Designing a minibinder against a GntR-type helix-turn-helix protein

This site, on an HTH gntR-type domain-containing protein from Bacillota, is largely polar. Asparagines, an arginine and exposed loop backbone lie among a few nonpolar side chains, so a binder must replace the hydrogen bonds to water that it displaces while finding enough surface to pack against.

Target: MPWEFDNNKPIYLQIMAILKNKIISGEIAPSEKLSSVRDLAQTAGVNPNTMQRALAELERENLVCSNRTSGRYVTDDEELIMNLKNEYAQSYISELVNHLLQFGYTHEQLIHLIKLELEKGETDYVNKIS

Starting binder: SMTRAEIVAAIRRELLEKLARGDEAAVEKALEDLQDVIEAAKERGDDEEYIALLEDLWDRVNMEYRRRQ

Computed backbone of the complex, before any changes:
């Protein structure tokens, strides 16, 4: 299943975002070996050069490591992965807060709305295990 | 002499014209030629932003070409 890309952003940046999300979610675990550039490019439906550029940038950010004989793998630095997760979470929270404050909600109302939304997830979980 | 931006624009225009004509062999040859240009630019250590634009162009044209198949 090839990946889908927006036309308004460079493809290699979108590849980086996709791979970062897989790392944050644990779909690709810390220390897990990545498929080859050729295989990743085939899966994504992109030129191997574009995939190589995306991987080189992830290496520069220390999220992906390479070994001359072992290939590429996700960093074992779980603190770095947690920091990336927190950056993404902060970005989503900022977007939410900014939009809701523009609607005129108070801080207390925002906190209440978030609590209500979280309680929906608890209800869904209990239903699943019952 | 052309700037890197003018070079990218010229290549884009040529590839889109070949796509519009529906000449499959011309599109495939042009994509191969662009791949050679990208590799040569990398080998000589050309500007990274320029190389990235060429790579993105290659992917965009190839995706559109495959969609039309």
């Amino acid at each position: 299943m090839p990946w889908e890309f927006d036309n308004n952003k460079p493809i290699y940046l979108q590849i980086m975002a996709i791979l970062k999300n897989k790392i944050i979610s644990g779909e690709i675990a810390p220390s897990e070996k990545l498929s080859s550039v050729r295989d990743l490019a085939q899966t994504a439906g992109v030129n191997p050069n574009t995939m190589q550029r995306a991987l080189a940038e992830l290496e520069r950010e220390n999220l992906v490591c390479s070994n001359r004989t072992s290939g590429r793998y996700v960093t074992d630095d779980e603190e770095l992965i947690m920091n990336l997760k927190n950056e993404y979470a902060q970005s989503y929270i900022s977007e939410l807060v900014n939009h809701l404050l523009q609607f005129g909600y108070t801080h207390e109302q925002l906190i209440h709305l978030i609590k209500l939304e979280l309680e929906k997830g608890e209800t869904d979980y209990v239903n699943k295990i019952s | 002499s052309m700037t890197r931006a003018e070079i990218v624009a010229a290549i884009r225009r040529e590839l889109l014209e070949k796509l519009a004509r529906g000449d499959e062999a011309a599109v495939e040859k042009a994509l191969e030629d662009l791949q050679d240009v990208i590799e040569a630019a990398k080998e000589r250590g050309d500007d990274e932003e320029y190389i990235a634009l060429l790579e993105d162009l290659w992917d965009r044209v190839n995706m559109e070409y495959r969609r039309r198949q």

The 69-residue binder meets the target with its second and third helices. All structures and outcomes here are computed, and none is measured. Each step makes swaps in the current lead, the best binder so far, and is judged against it.

Step 1. I51Y replaces a helix 3 isoleucine that only grazes target R53. Introducing it lowers the predicted affinity. The variant has no reliable pose, so its contacts are unknown, but the larger ring may be hard to fit at this edge.

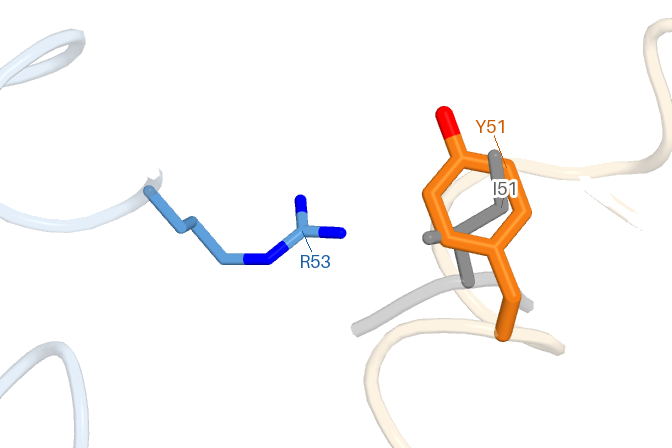
I51Y near target R53, with the old side chain gray, the new one orange and target residues blue, as in all the close-ups. These views use one predicted model apiece and draw its polar contacts as dashes; the description keeps to bonds found in a majority of the models.

Step 2. E48D+A52L+E55K changes three helix 3 residues around target R53: both glutamates form salt bridges with it, and the alanine packs against it. E55 also touches target N49. After these swaps, the binder is expected to hold more loosely, and its placement is uncertain. Shortening one acid and reversing the other's charge plausibly spoils the pairing with arginine, though leucine's share is unknown.

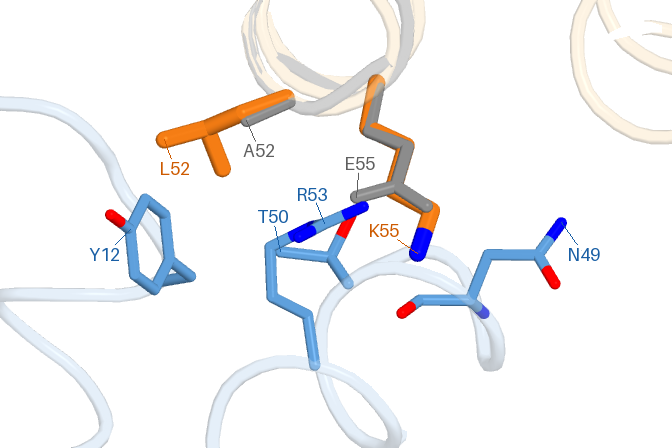
E55K and A52L near target Y12, N49 and R53, laid onto the earlier design's pose.

Step 3. Q35D+W58Y alters two partners of target N47, a hydrogen-bonding glutamine on helix 2 and a packing tryptophan on helix 3. The predicted result is a loss in binding, with no dependable pose. Aspartate cannot donate a hydrogen bond and tyrosine offers less surface, so either could be responsible.

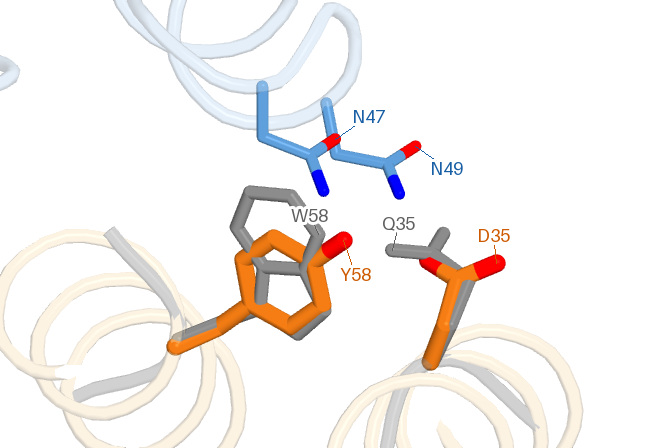
Q35D and W58Y near target N47 and N49, laid onto the earlier design's pose.

Step 4. I51L+E55M+D59W replaces the isoleucine skimming target R53, one acid paired with that arginine, and a central aspartate. Binder D59 packs against target I11, V46 and T50 and hydrogen-bonds to T50 and the N47 backbone. The swaps lower the modelled affinity and leave the pose unresolved. Losing both carboxylates may strand polar target groups, and tryptophan may crowd the center.

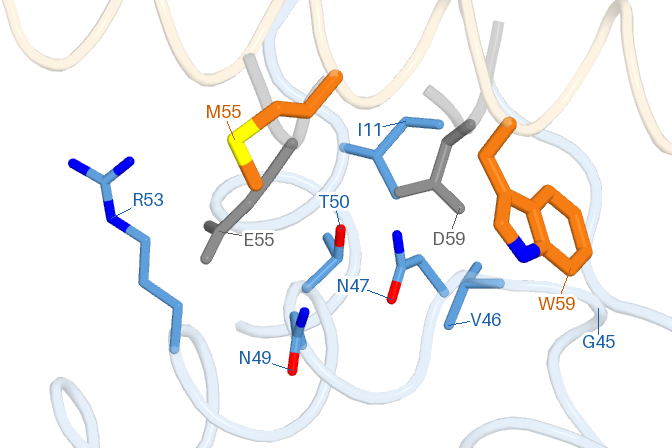
D59W and E55M among target I11, V46, N47, T50 and R53.

Step 5. Q35E+R60N changes the glutamine bonded to target N47 and an arginine on helix 3. Binder R60 hydrogen-bonds to target N7 and the backbone of D6 and K9, and packs against N7 and I11. The binder is predicted to hold less tightly, without a settled position. Asparagine probably cannot span that loop, while glutamate removes a donor beside target N47.

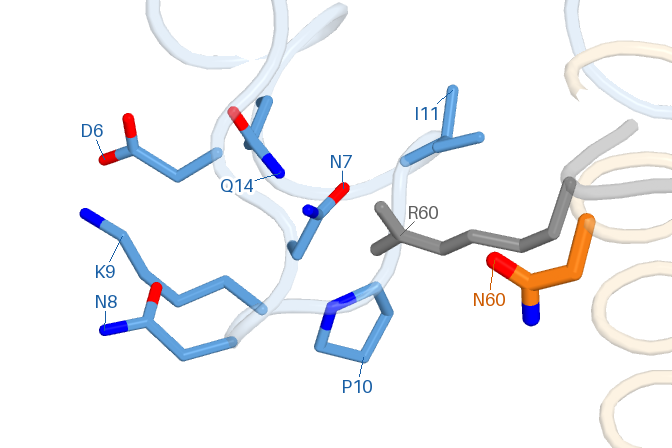
R60N near target D6, N7, K9 and I11, laid onto the earlier design's pose.

Step 6. K42R+W58I+R60V replaces the helix 2 lysine bonded to target N49, the tryptophan on target N47 and the loop-binding arginine. Computed binding shows a loss, and no trustworthy pose emerges. Valine has no side-chain donors for the loop and isoleucine covers less than tryptophan, but the effects cannot be separated.

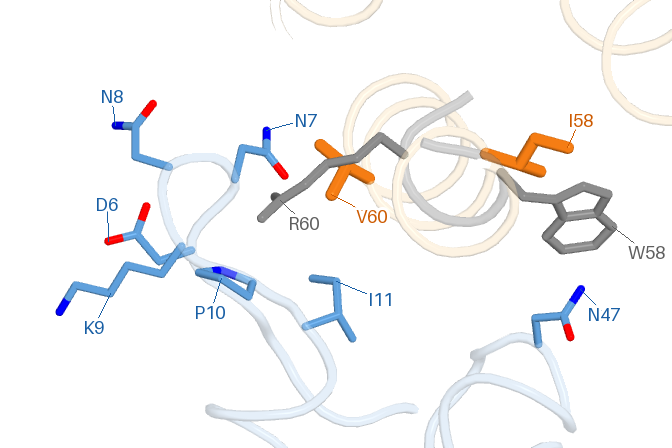
R60V and W58I near target D6, N7, K9, I11 and N47.

Step 7. D59N+R60Y changes the adjacent residues that hydrogen-bond to the target's N47 and T50 region and its D6 to K9 loop. Introducing the pair weakens predicted binding and leaves the contacts undefined. Both new side chains can hydrogen-bond, which suggests that the arrangement of donors and acceptors matters beyond polarity alone. The starting binder remains the current lead.

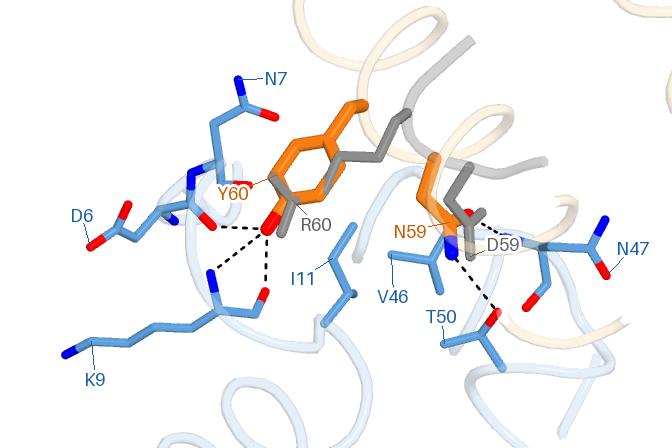
R60Y and D59N near target N7, K9, I11, N47 and T50.

Step 8. Q35N+K42V+N62Y replaces the residues bonded to target N47 and N49, plus a helix 3 asparagine with no steady target contact. After these swaps, the binder is expected to hold more tightly, and all three carry forward. Binder N35 keeps the bond to target N47, V42 has no steady contact, and Y62 packs on target G45. Binder I38 also gains packing on target N49, and binder D56 on target I11. Glycine leaves backbone exposed for a ring to lie against, and the added packing may outweigh the lost lysine bond, although no single swap can be credited.

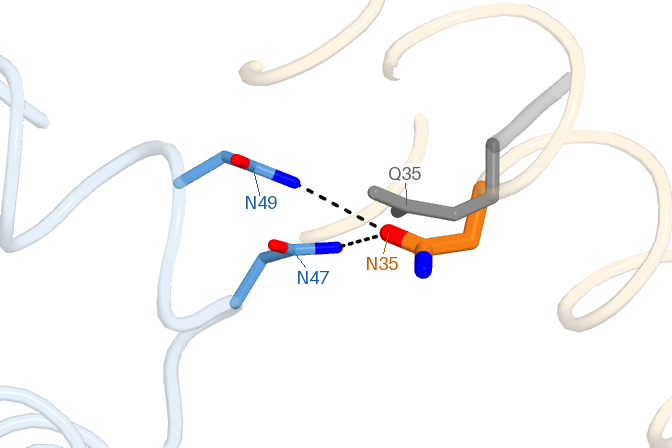
Q35N beside target N47 and N49.

Step 9. R60N+Y62I replaces the arginine at the target's D6 to K9 loop and the tyrosine now on target G45. The predicted result is a large loss, with no credible pose. The shorter side chains may give up both the loop's hydrogen bonds and the flat contact over glycine.

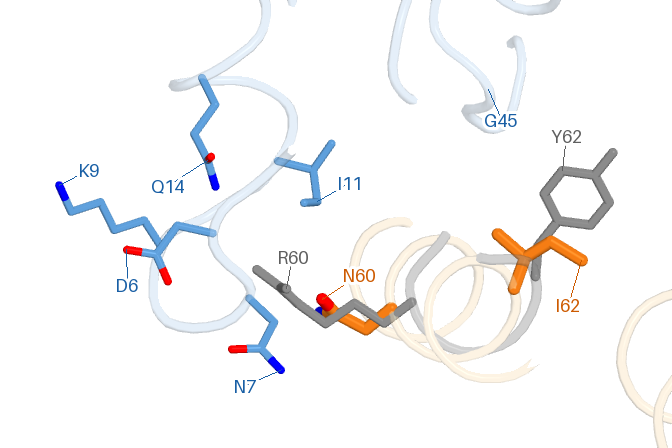
R60N and Y62I near target D6, N7, K9, I11 and G45.

Step 10. D56H+R66I changes two helix 3 residues: the aspartate packs on target I11 and hydrogen-bonds to its backbone, and the arginine packs on target P2. The swaps sharply lower the modelled affinity and leave the binder's placement in doubt. Histidine may be a poor substitute for a compact backbone acceptor, and isoleucine may fall short of the proline.

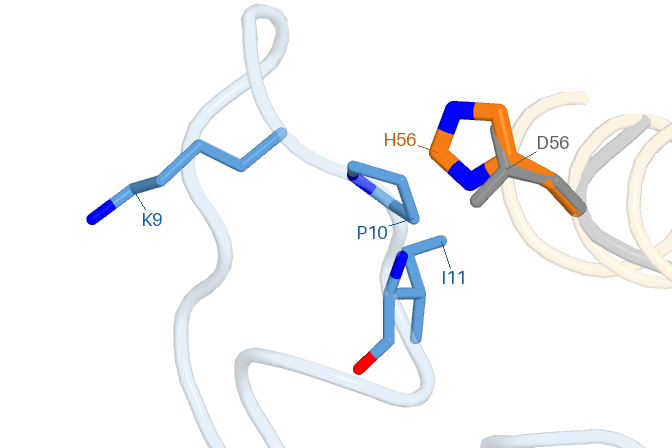
D56H near target K9, P10 and I11, laid onto the earlier design's pose.

Step 11. R60Q+Y62M puts flexible, neutral side chains in place of the arginine on the target's D6 to K9 loop and the ring on target G45. The binder is predicted to hold far more loosely, with no reliable pose. Length and flexibility apparently cannot make up for losing the guanidinium, the ring or both.

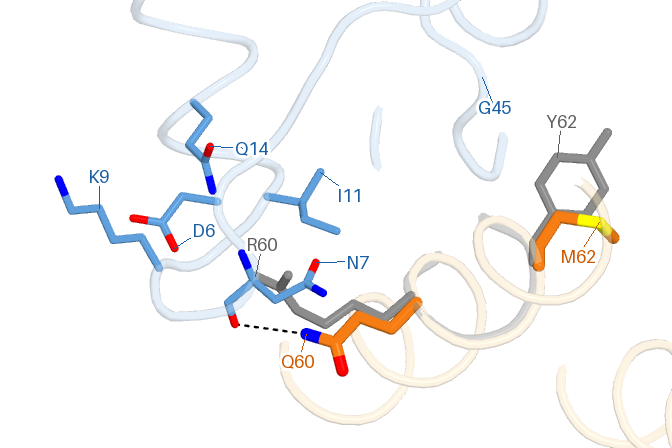
R60Q and Y62M near target D6, N7, K9, I11 and G45.

Step 12. A52K+D59E+R66V replaces the alanine against target R53, the aspartate bonded to target N47 and T50, and the arginine on target P2. Computed binding suffers a large loss, and the contacts cannot be assigned. Lysine may repel target R53, while glutamate's extra carbon could push the carboxylate past its partners.

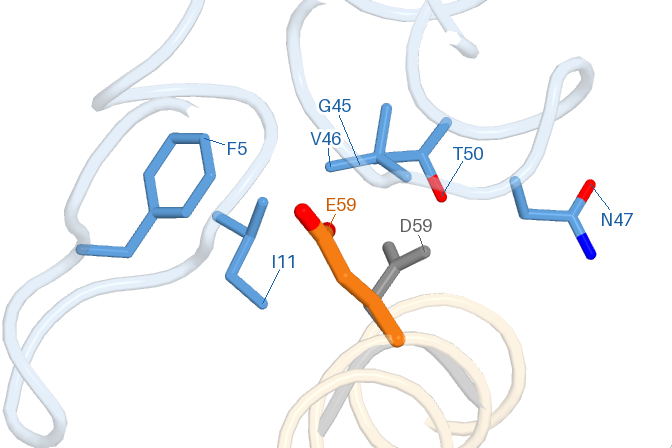
D59E near target I11, V46, N47 and T50, laid onto the earlier design's pose.

Step 13. E48F+R66L makes two charged residues nonpolar, one salt-bridged to target R53 and one resting on target P2. Introducing them greatly reduces the predicted affinity, and the pose is uncertain. Phenylalanine can stack with arginine but cannot balance its charge, which may explain part of the drop.

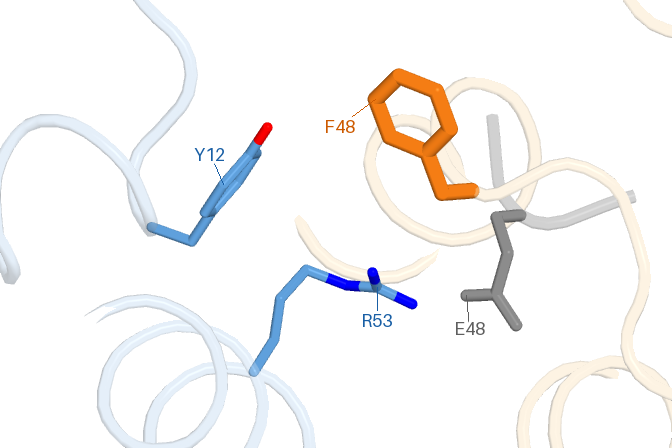
E48F near target Y12 and R53.

Step 14. R60D+M63D places acids at the loop-binding arginine and at a helix 3 methionine that packs on target F5 and I11. The binder is expected to hold much more weakly, without a dependable pose. One carboxylate would likely face backbone carbonyls and the other a nonpolar patch, both unfavorable settings.

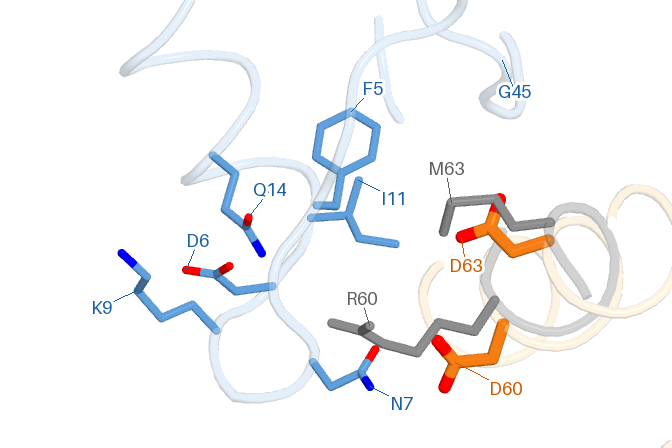
R60D and M63D near target F5, D6, N7, K9 and I11, laid onto the earlier design's pose.

Step 15. M63W alone replaces the methionine against target F5 and I11. The predicted result is a large loss, with no well-defined placement. Tryptophan is also hydrophobic, so the likely problem is shape: a rigid double ring cannot bend into place as methionine can.

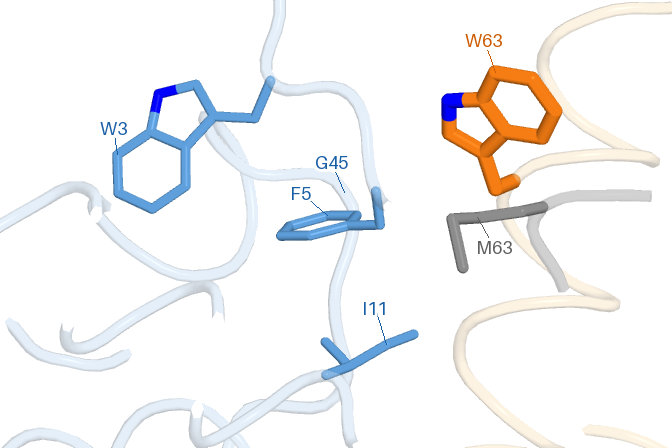
M63W near target W3, F5, I11 and G45.

Step 16. I38F enlarges the helix 2 residue that packs on target N49. The swap steeply lowers the modelled affinity and yields no trustworthy pose. The ring may hold helix 2 away from the target or disturb the binder's own packing.

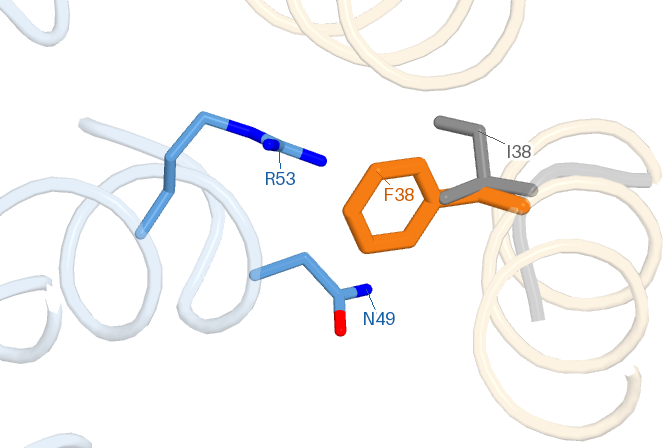
I38F near target N49 and R53, laid onto the earlier design's pose.

Step 17. R60H+M63Y+R66I changes the residues on the target's D6 to K9 loop, its F5 and I11 patch, and its P2. After these swaps, the binder is predicted to hold more loosely. Binder H60 still packs on target N7 and I11 but keeps only the hydrogen bond to the K9 backbone. Binder Y63 packs on target E4 and F5 and bonds to the F5 backbone, while binder I66 scarcely reaches target P2. The packing of binder I38 on target N49 and binder D56 on target I11 disappears. The new contacts, including one from binder R12 to the target's N7 backbone, seem not to repay these losses. The step 8 design remains the current lead.

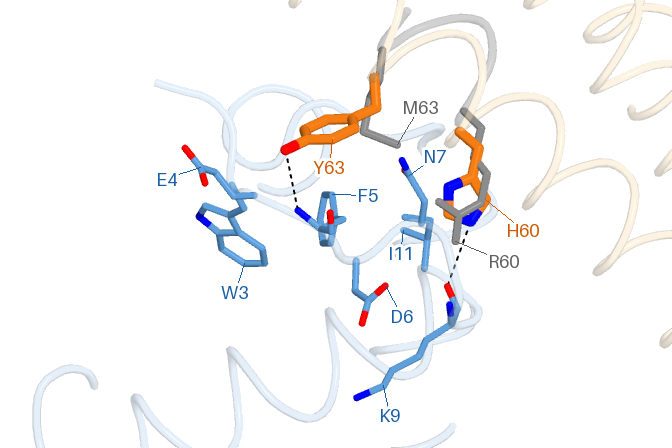
R60H and M63Y near target E4, F5, N7, K9 and I11.

Step 18. A10E+E24L changes positions on helices 1 and 2 that have no steady target contact. Computed binding shows a gain, and both swaps carry forward. Neither new residue makes a steady contact either, so the interface does not explain the result.

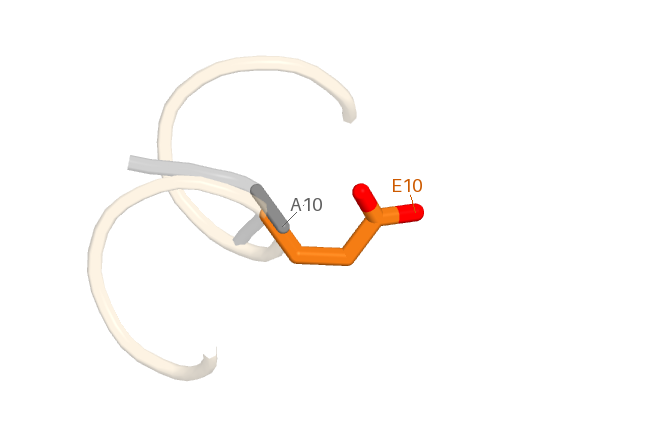
A10E, with no target residue close enough to be drawn.

Step 19. A52V enlarges the helix 3 alanine that packs on target R53. Introducing it greatly raises the predicted affinity, and it is kept. Valine retains that contact and adds packing on target Y12, probably filling a small gap while leaving the salt bridges intact. Leucine and lysine here came only with other swaps, so their losses do not establish a size limit.

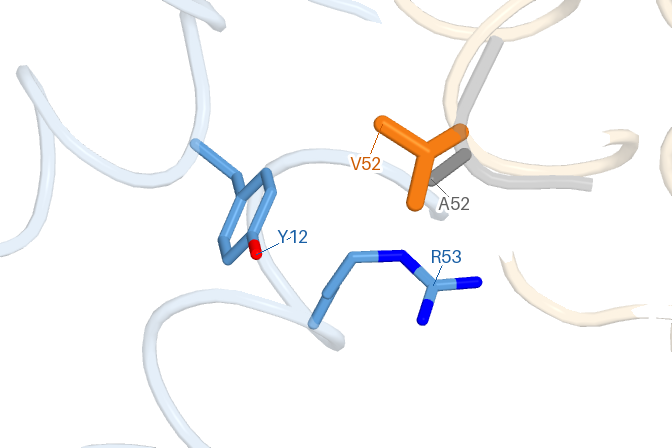
A52V beside target Y12 and R53.

The best design overall carries A10E+E24L+Q35N+K42V+A52V+N62Y. It is predicted to bind far better than the starting binder, and its modelled interface is confident.

Final binder: SMTRAEIVAEIRRELLEKLARGDLAAVEKALEDLNDVIEAAVERGDDEEYIVLLEDLWDRVYMEYRRRQ

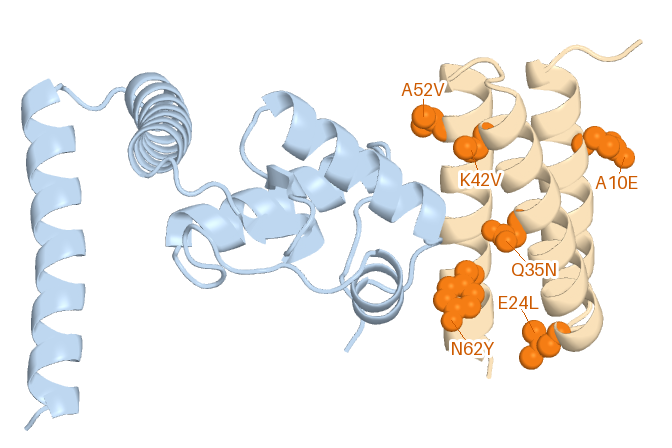
The final complex, with the target pale blue, the binder pale orange and side chains that differ from the start as orange spheres.

The predictions favor a polar core on helix 3: binder D56 for the target's I11 backbone, D59 for its T50 and N47 backbone, and R60 for its D6 to K9 loop. They also favor acids at binder 48 and 55 to pair with target R53. Every variant altering these positions does worse, though always with other swaps present.

Around that core, the predictions favor closely fitted packing. The clearest case is valine at binder 52, against target Y12 and R53. The best design also sets I38 on target N49, W58 and the hydrogen-bonding N35 on target N47, Y62 on target G45, M63 on target F5 and R66 on target P2. The predictions argue most directly against tyrosine at binder 51, phenylalanine at 38 and tryptophan at 63. With less certainty, they argue against positive charge facing target R53 and against giving up the core's hydrogen bonds for bulk.